Substitutions in a nanobody designed against a ribonuclease P protein

The target was the ribonuclease P protein component from Petrotogaceae: MEGQTFKKKERLRLKRNFKNVFEKGGRLIDNNFVIIYVPNTMDYNRIAVIVNRKFGNAVVRNLIKRYIREIYRTNKTFFPLGYDFVFIPRKELSKNFKGIDYSQIKNQILKLVRKLEA

The starting nanobody, numbered sequentially rather than by an antibody scheme, was: EVQLVESGGGLVQPGGSLRLSCAASGFTFDDDDDIGWVRRAPGKGEELVARYMLMIDRTYYADSVKGRFTISADISKNTAYLQMNSLRVEDTAVYYCARDKFTDLRPNTFTIWGQGTLVTVSS

Backbone model:
């Protein structure tokens, strides 16, 4: 369905938007994630995922990136429109990587995003 | 009592190089920290010259210094550095090392500052 796609225009280009995101963005934080959010001037969202090299090897880092992109793509209704989002998995999450499944990561991200509705 | 102490400033000719050091005491740099170098030139406001965001392992540089300055950190020595190459008269300023918690809810708020080290670029 069209509501579950991740179009090229929805990719946040951090090099071009670095200053705005990291200087002006609000932050949603728990032990496992930082999610930076900043209003944009569009009627759609853009996202980026940043994974520190210390999170794990390339396989691990690519897997968490795919999980986060899939969670965004399939749960867009949880995200207010007109925002740029940056997802940053924290080191604490990497400690349990072998034991953490997709549903747990999904629930953690969506719990954080809900704070924007309050 | 937390402190940042800068060193390595001085007088240098245009085209020269300096390396500034920033030693932390009373706390240890960790992945939740951003390390910044801020300069203040006579008659001008503060300019964020470089920022190293340890959590995401990324650096930011002001356009005025891109390609000439390099920020780095040695966590085992609890010290940050600013390598300044190809110095210009316009780089003359007091350089401050500063720390922000990446996880603080107030963005762009450096909470620990050093006392500054003077860099003078003059022929």
């Amino acid at each position: 369905m069209e509501g579950q796609t991740f179009k090229k225009k929805e990719r946040l280009r951090l090099k071009r938007n670095f200053k705005n995101v990291f200087e002006k963005g609000g932050r949603l934080i728990d032990n496992n994630f930082v999610i930076i959010y900043v209003p944009n001037t569009m009627d759609y969202n853009r996202i980026a995922v940043i994974v520190n090299r210390k999170f794990g090897n390339a396989v691990v880092r690519n897997l968490i990136k795919r999980y986060i992109r899939e969670i965004y793509r399939t749960n867009k209704t949880f995200f207010p429109l007109g925002y740029d989002f940056v997802f940053i998995p924290r080191k604490e999450l990497s400690k349990n990587f072998k034991g953490i499944d997709y549903s747990q990561i999904k629930n953690q991200i969506l719990k954080l995003v809900r704070k924007l509705e309050a | 009592e937390v402190q940042l102490v800068e060193s390595g400033g001085g007088l240098v000719q245009p085209g020269g190089s300096l390396r500034l050091s920033c030693a932390a005491s009373g706390f240890t740099f960790d992945d939740d920290d951003d390390i910044g170098w801020v300069r203040r030139a006579p008659g001008k406001g503060e300019e964020l010259v470089a920022r190293y965001m340890l959590m995401i392992d990324r650096t930011y540089y002001a356009d005025s210094v891109k390609g000439r300055f390099t920020i780095s950190a040695d966590i085992s020595k609890n010290t940050a550095y600013l390598q300044m190459n190809s110095l210009r008269v316009e780089d003359t300023a007091v350089y401050y090392c500063a720390r922000d918690k990446f996880t603080d809810l107030r963005p762009n708020t450096f909470t620990i500052w050093g006392q500054g080290t003077l860099v003078t670029v003059s022929s």

All structures and substitution effects were inferred from computational predictions, and none was measured.

The first candidate carried D57Y and R58Y in CDR2, where D57 formed a salt bridge with target R53 and R58 only grazed target L14 and I50. The pair was predicted to be deleterious. No reliable binding pose emerged, possibly because the charge pairing was lost.

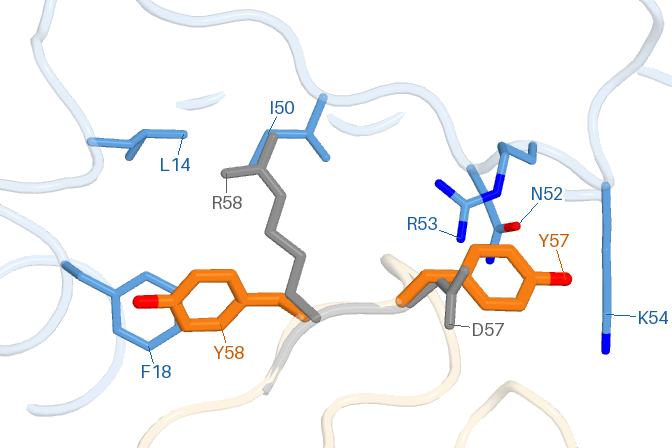
D57Y and R58Y overlaid on the parent's pose near target L14, I50 and R53, with old side chains gray, new ones orange and target residues blue. Dashes in these pictures mark polar contacts in a single prediction; the text goes by what most predictions agree on, which may be fewer bonds.

R106Q and N108S altered CDR3, in which R106 had no stable contact and N108 rested against target E23. This candidate was computed to be favorable and became the parent. Q106 made a backbone-to-backbone hydrogen bond with target R27, and S108 stayed against E23. Binder D34 gained a salt bridge to R27, although the like-charged binder R51 also drew near it, and binder M55 reached target R90. Binder L54 and F102 lost backbone hydrogen bonds, and F102 left target F22. The loop may have settled better along the target strand, but neither substitution could be credited alone.

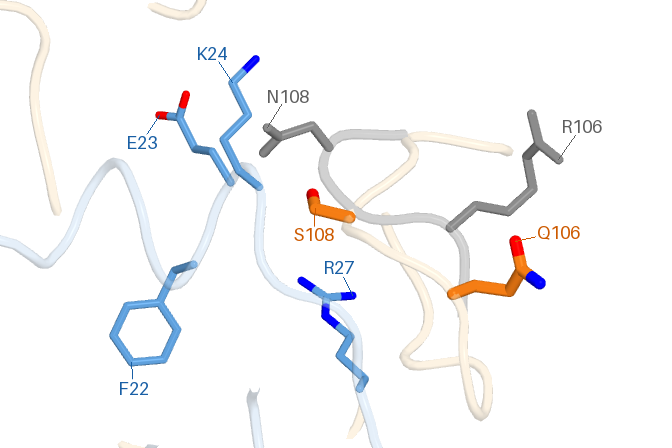
R106Q and N108S with target F22, E23, K24 and R27.

M53I, M55I and D100E were combined next. M53 lay against target F18 and F22, M55 touched target V34, I88 and R90 and made a backbone hydrogen bond to N52, and D100 paired with target R27. The set was predicted to be strongly deleterious. Only the packing of residue 55 against R90 disappeared, so the contacts did not explain so large an effect.

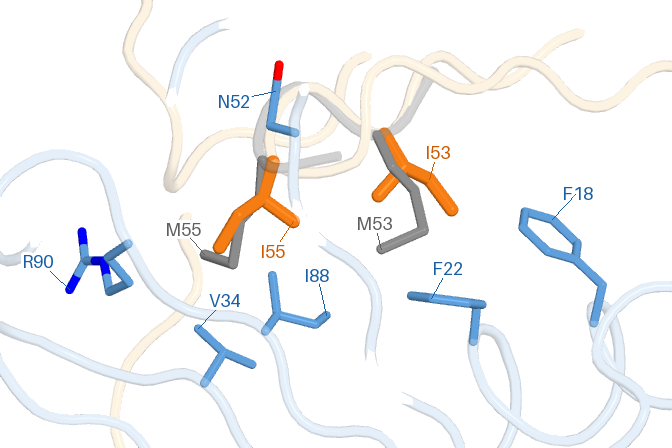
M53I and M55I with target F18, F22, V34, I88 and R90.

M53I was then made alone, at the CDR2 position facing target F18 and F22. Its predicted effect was neutral, and the parent was retained. Isoleucine touched both rings, suggesting that either hydrophobic side chain could serve. Binder M55 lost target R90 here too, so the preceding penalty probably arose from some other effect of M55I, D100E or the combination.

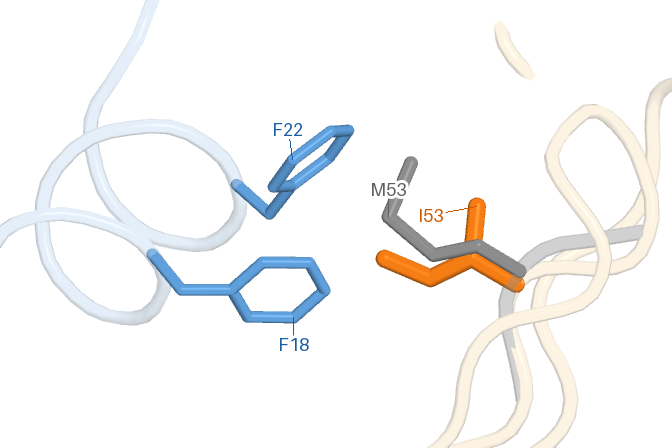
M53I beside target F18 and F22.

F102L, T103V and D104P changed consecutive CDR3 residues. F102 contacted target R27 and V34, T103 brushed R27 and I29, and D104 lay against target I29 and K115, hydrogen-bonding to the backbone of the former and forming a salt bridge with the latter. The result was computed to be highly unfavorable. L102 touched R27 and I29, V103 remained peripheral, and P104 kept only the packing against I29. Loss of the aspartate's polar interactions was a plausible cause.

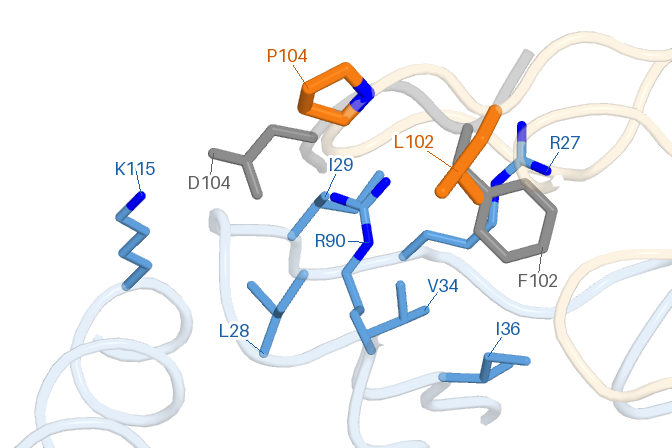
F102L and D104P with target R27, I29, V34 and K115.

Another candidate combined D31Y, R51H and I56L. In CDR1, D31 paired with target R90 and touched K91; in CDR2, R51 sat near target R27, and I56 nestled among target F18, F22, I50 and I88. These substitutions were predicted to be strongly deleterious and gave no dependable pose. Removing an acid from a basic patch, or reshaping the side chain in the hydrophobic cluster, could have been responsible.

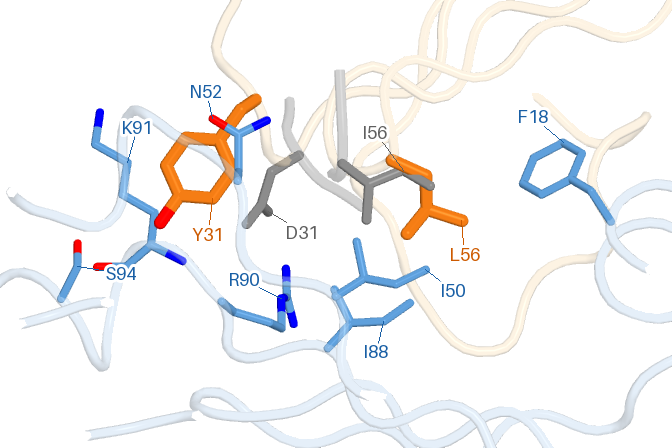
D31Y and I56L with target F18, I50, I88, R90 and K91.

D100P and S108M replaced a salt-bridge partner of target R27 and the serine beside target E23. Together they were computed to be very unfavorable. The complex could not be modelled with confidence; proline may have distorted CDR3 as well as removing its charge at this position.

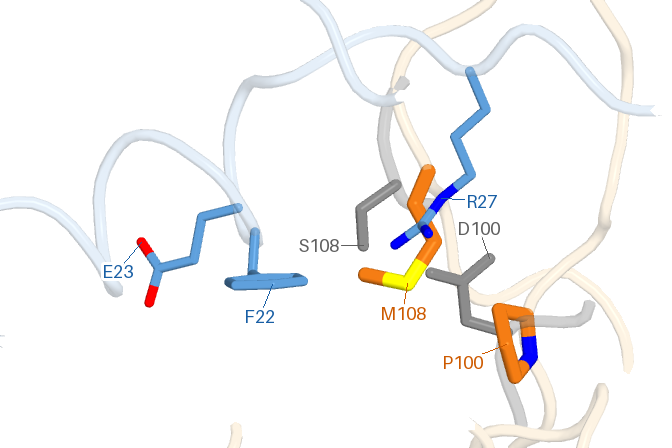
D100P and S108M near target F22, E23 and R27.

M53D and F102Y affected the methionine against target F18 and F22 and the phenylalanine against target R27 and V34. A large deleterious effect was predicted, with no convincing pose. Burying a carboxylate against aromatic rings is generally costly, although the tyrosine may also have contributed.

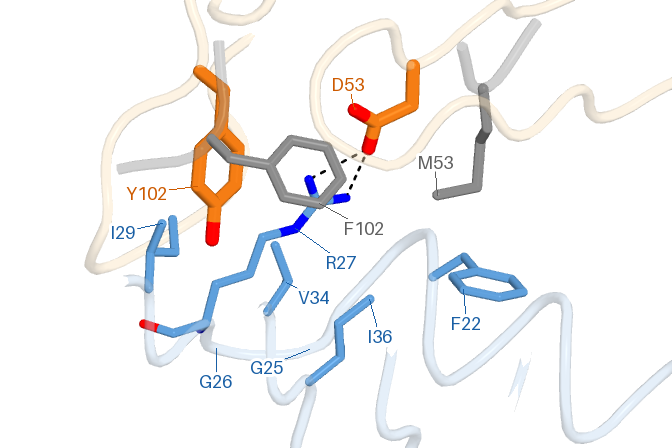
M53D and F102Y with target F22, R27 and V34.

M55I, F102M and D104E came next. M55 had contacted target V34, N52, I88 and R90, F102 target R27 and V34, and D104 target I29 and K115. The combination was predicted to be neutral and was not carried forward. I55 lost V34, M102 added I29, and E104 preserved the hydrogen bond and salt bridge. Conserving hydrophobicity and charge apparently sufficed, though opposing effects could have cancelled.

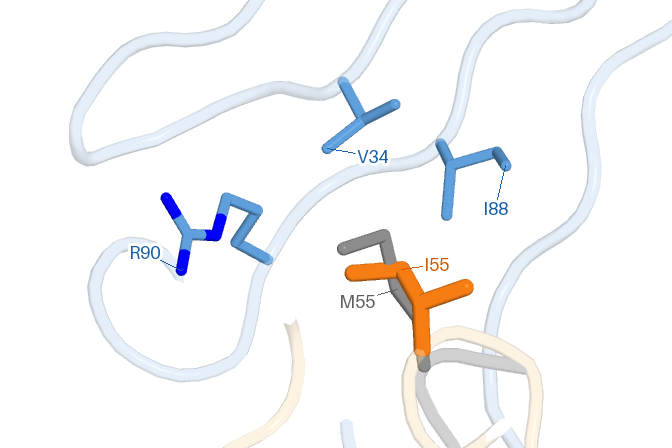
M55I beside target V34, I88 and R90.

I56T, D57A and L105D spanned two loops. I56 occupied the hydrophobic cluster, D57 now only skimmed target N52, and L105 lay against target L28 while pairing its backbone with that of R27. The candidate was computed to be highly unfavorable, and its placement was uncertain. Making two hydrophobic contacts polar was the likeliest explanation.

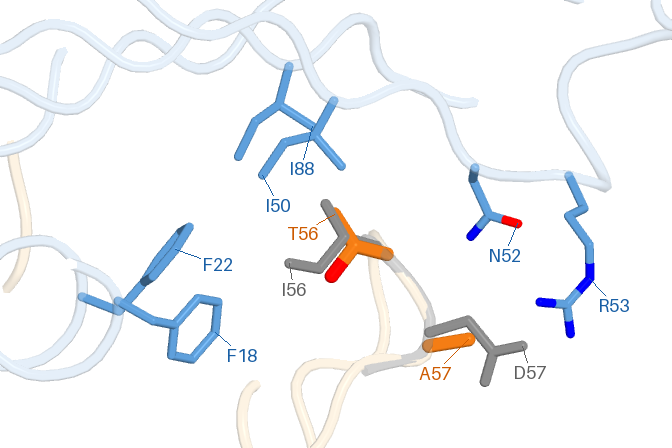
I56T and D57A overlaid on the parent's pose near target F18, F22, I50, N52 and I88.

L105D was also paired with P107V, changing the leucine against target L28 and a proline loosely adjoining target K24, G25 and G26. This pair was predicted to be strongly deleterious, again without a reliable pose. The shared aspartate probably suited L28 poorly, but it was not tested alone.

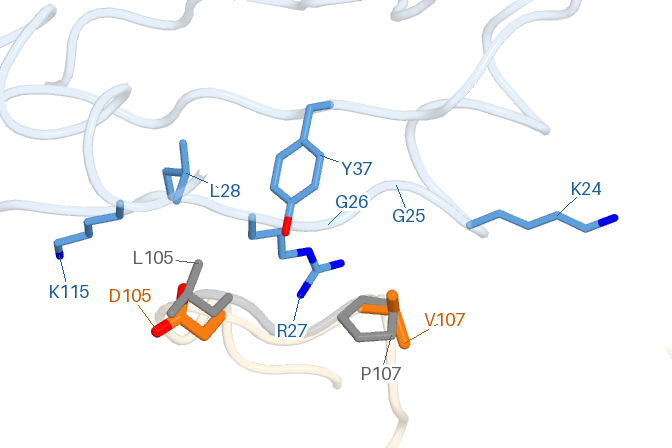
L105D and P107V with target K24, G26, R27 and L28.

R51M, M55N and P107N replaced the arginine near target R27, the methionine against target V34, I88 and R90, and the same peripheral proline. The computed effect was very unfavorable. No well-defined complex resulted, perhaps because asparagine matched the nonpolar V34 and I88 poorly or because CDR3 lost the proline's rigidity.

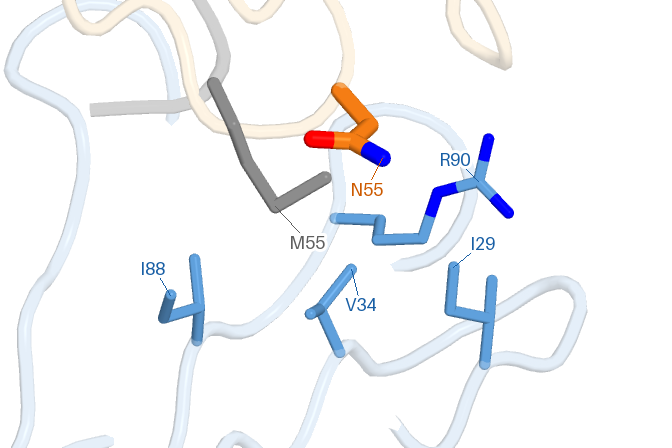
M55N among target I29, V34, I88 and R90.

D104W alone exchanged the aspartate that engaged target I29 and K115. It was predicted to be strongly deleterious. Tryptophan lost both partners and made only glancing contact with target G26 and R27, while binder D34 and D100 lost their salt bridges to R27. An acid at 104 therefore appeared to help position the surrounding interface.

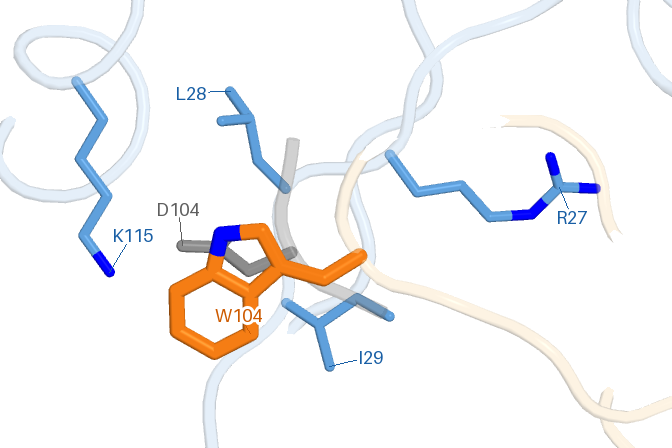
D104W with target R27, L28, I29 and K115.

Q106E changed the glutamine whose backbone bonded to that of target R27. This single substitution was computed to be highly unfavorable, leaving no trustworthy pose. A backbone contact did not explain the sensitivity, but the similar shapes of the two side chains implicated the added negative charge.

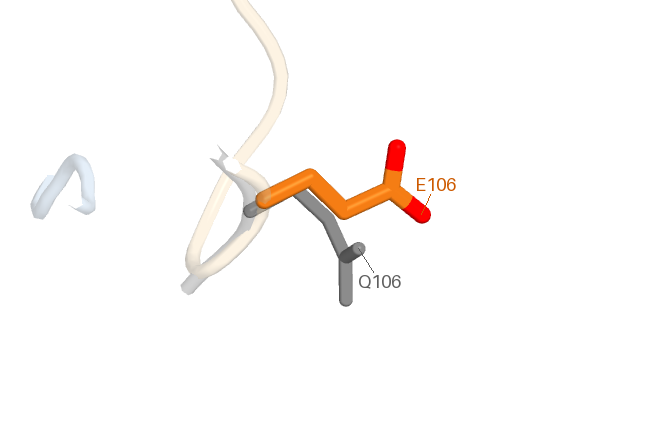
Q106E, with no target residue close enough to be drawn.

D31W and D32Y were introduced in CDR1, where D31 paired with target R90 and touched K91, and D32 lightly contacted target I29 and R90. They were predicted to be strongly deleterious. W31 spread across target N52, K54, R90 and K91, and Y32 met R90, but the salt bridge vanished and binder M55 and F102 lost some packing. Broader aromatic contact apparently could not replace charge complementarity.

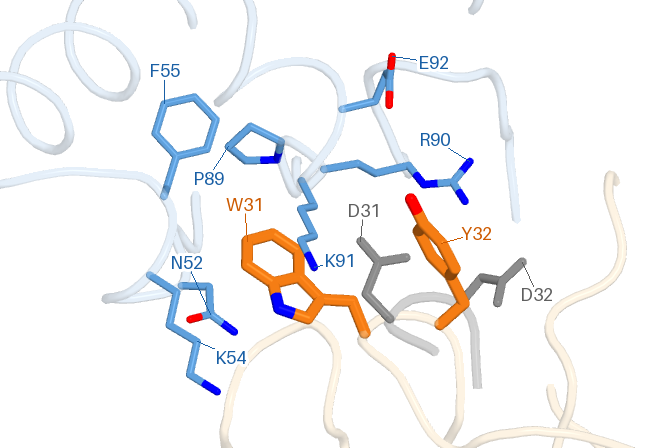
D31W and D32Y with target N52, K54, R90 and K91.

F102M was examined by itself, at the position against target R27 and V34. It was predicted to be beneficial, and this candidate became the parent. Methionine kept both contacts and binder P107 gained packing against target K24, while binder D104 lost its packing against target I29 and K115. A flexible side chain may have fitted the strand surface better than a rigid ring.

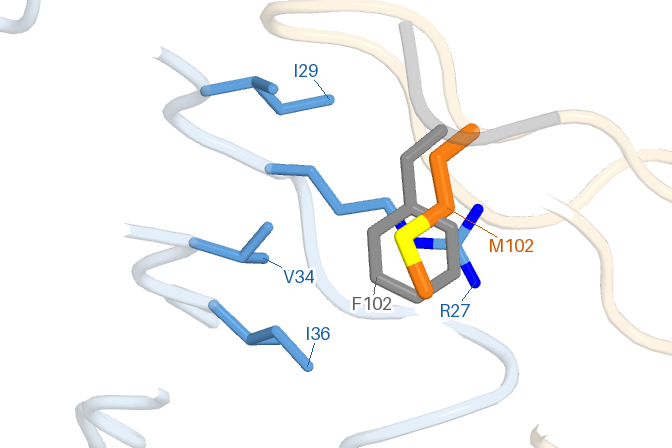
F102M with target R27, I29, V34 and I36.

M102W, T103Y and Q106W were made on this parent. M102 lay against target R27 and V34, whereas T103 and Q106 had only marginal contacts around R27. The trio was computed to be very unfavorable and could not be placed reliably. The bulky rings may have crowded CDR3 away from the strand.

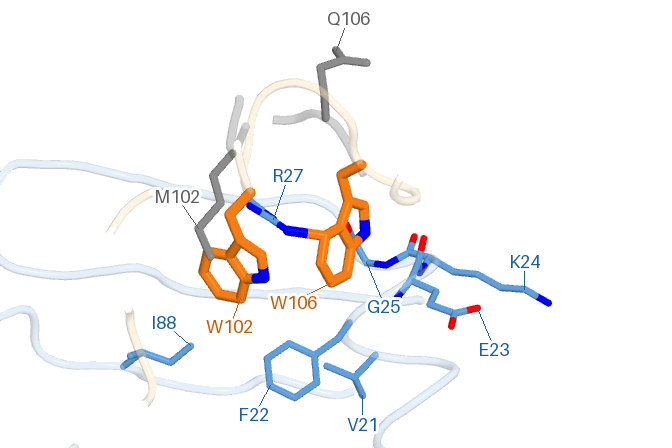
M102W and Q106W near target F22, E23, K24, R27 and I88.

M55I, L105F and T109K were then combined. M55 contacted target V34, N52, I88 and R90, L105 made backbone hydrogen bonds with target R27 and Y37, and T109 had no persistent contact. The set was predicted to be beneficial and was retained. F105 kept the R27 bond and lay against target L28 and K115, I55 kept all but R90, and K109 remained unengaged. Binder D30 gained a salt bridge to target K91 and binder D31 bonded to its backbone, while binder D34 and R51 lost contact with R27, and binder Y60 with target F18. The added packing by F105 was a plausible contributor, although no substitution was isolated.

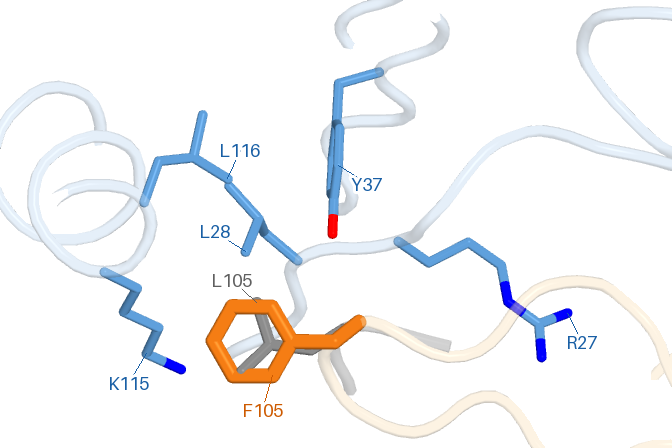
L105F with target R27, L28, Y37, K115 and L116.

This candidate was the best overall and was computed to be far more favorable than the starting nanobody, with a confidently predicted interface. It carried M55I, F102M, L105F, R106Q, N108S and T109K: EVQLVESGGGLVQPGGSLRLSCAASGFTFDDDDDIGWVRRAPGKGEELVARYMLIIDRTYYADSVKGRFTISADISKNTAYLQMNSLRVEDTAVYYCARDKMTDFQPSKFTIWGQGTLVTVSS

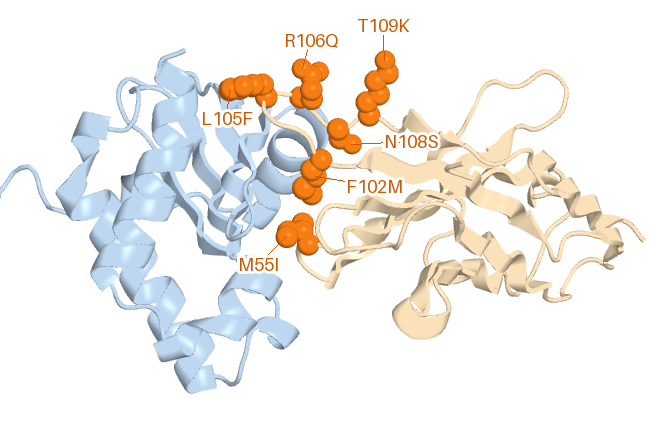
The final complex, with the target pale blue, the binder pale orange and side chains that differ from the start as orange spheres.

Overall, the predictions favored hydrophobic contacts flanked by acids facing the target's basic residues. In CDR2, this meant methionine or isoleucine at 53 and 55 and isoleucine at 56, covering target F18, F22, V34, I50 and I88. In CDR3, they favored flexible methionine at 102, a large hydrophobic residue at 105 against target L28, and uncharged glutamine at 106, with the loop backbone hydrogen-bonded to target R27. Binder D30, D31 and D32 complemented target R90 and K91, binder D100 paired with target R27, and an acid at 104 engaged target K115 and the I29 backbone. The clearest changes to avoid were tryptophan at 104 and glutamate at 106, the latter showing that a basic target need not welcome every added acid. Evidence from combined substitutions also argued against polar residues at 53, 55, 56 and 105, aromatics at 31 and 32, replacement of D100, and several bulky rings at once across 102, 103 and 106.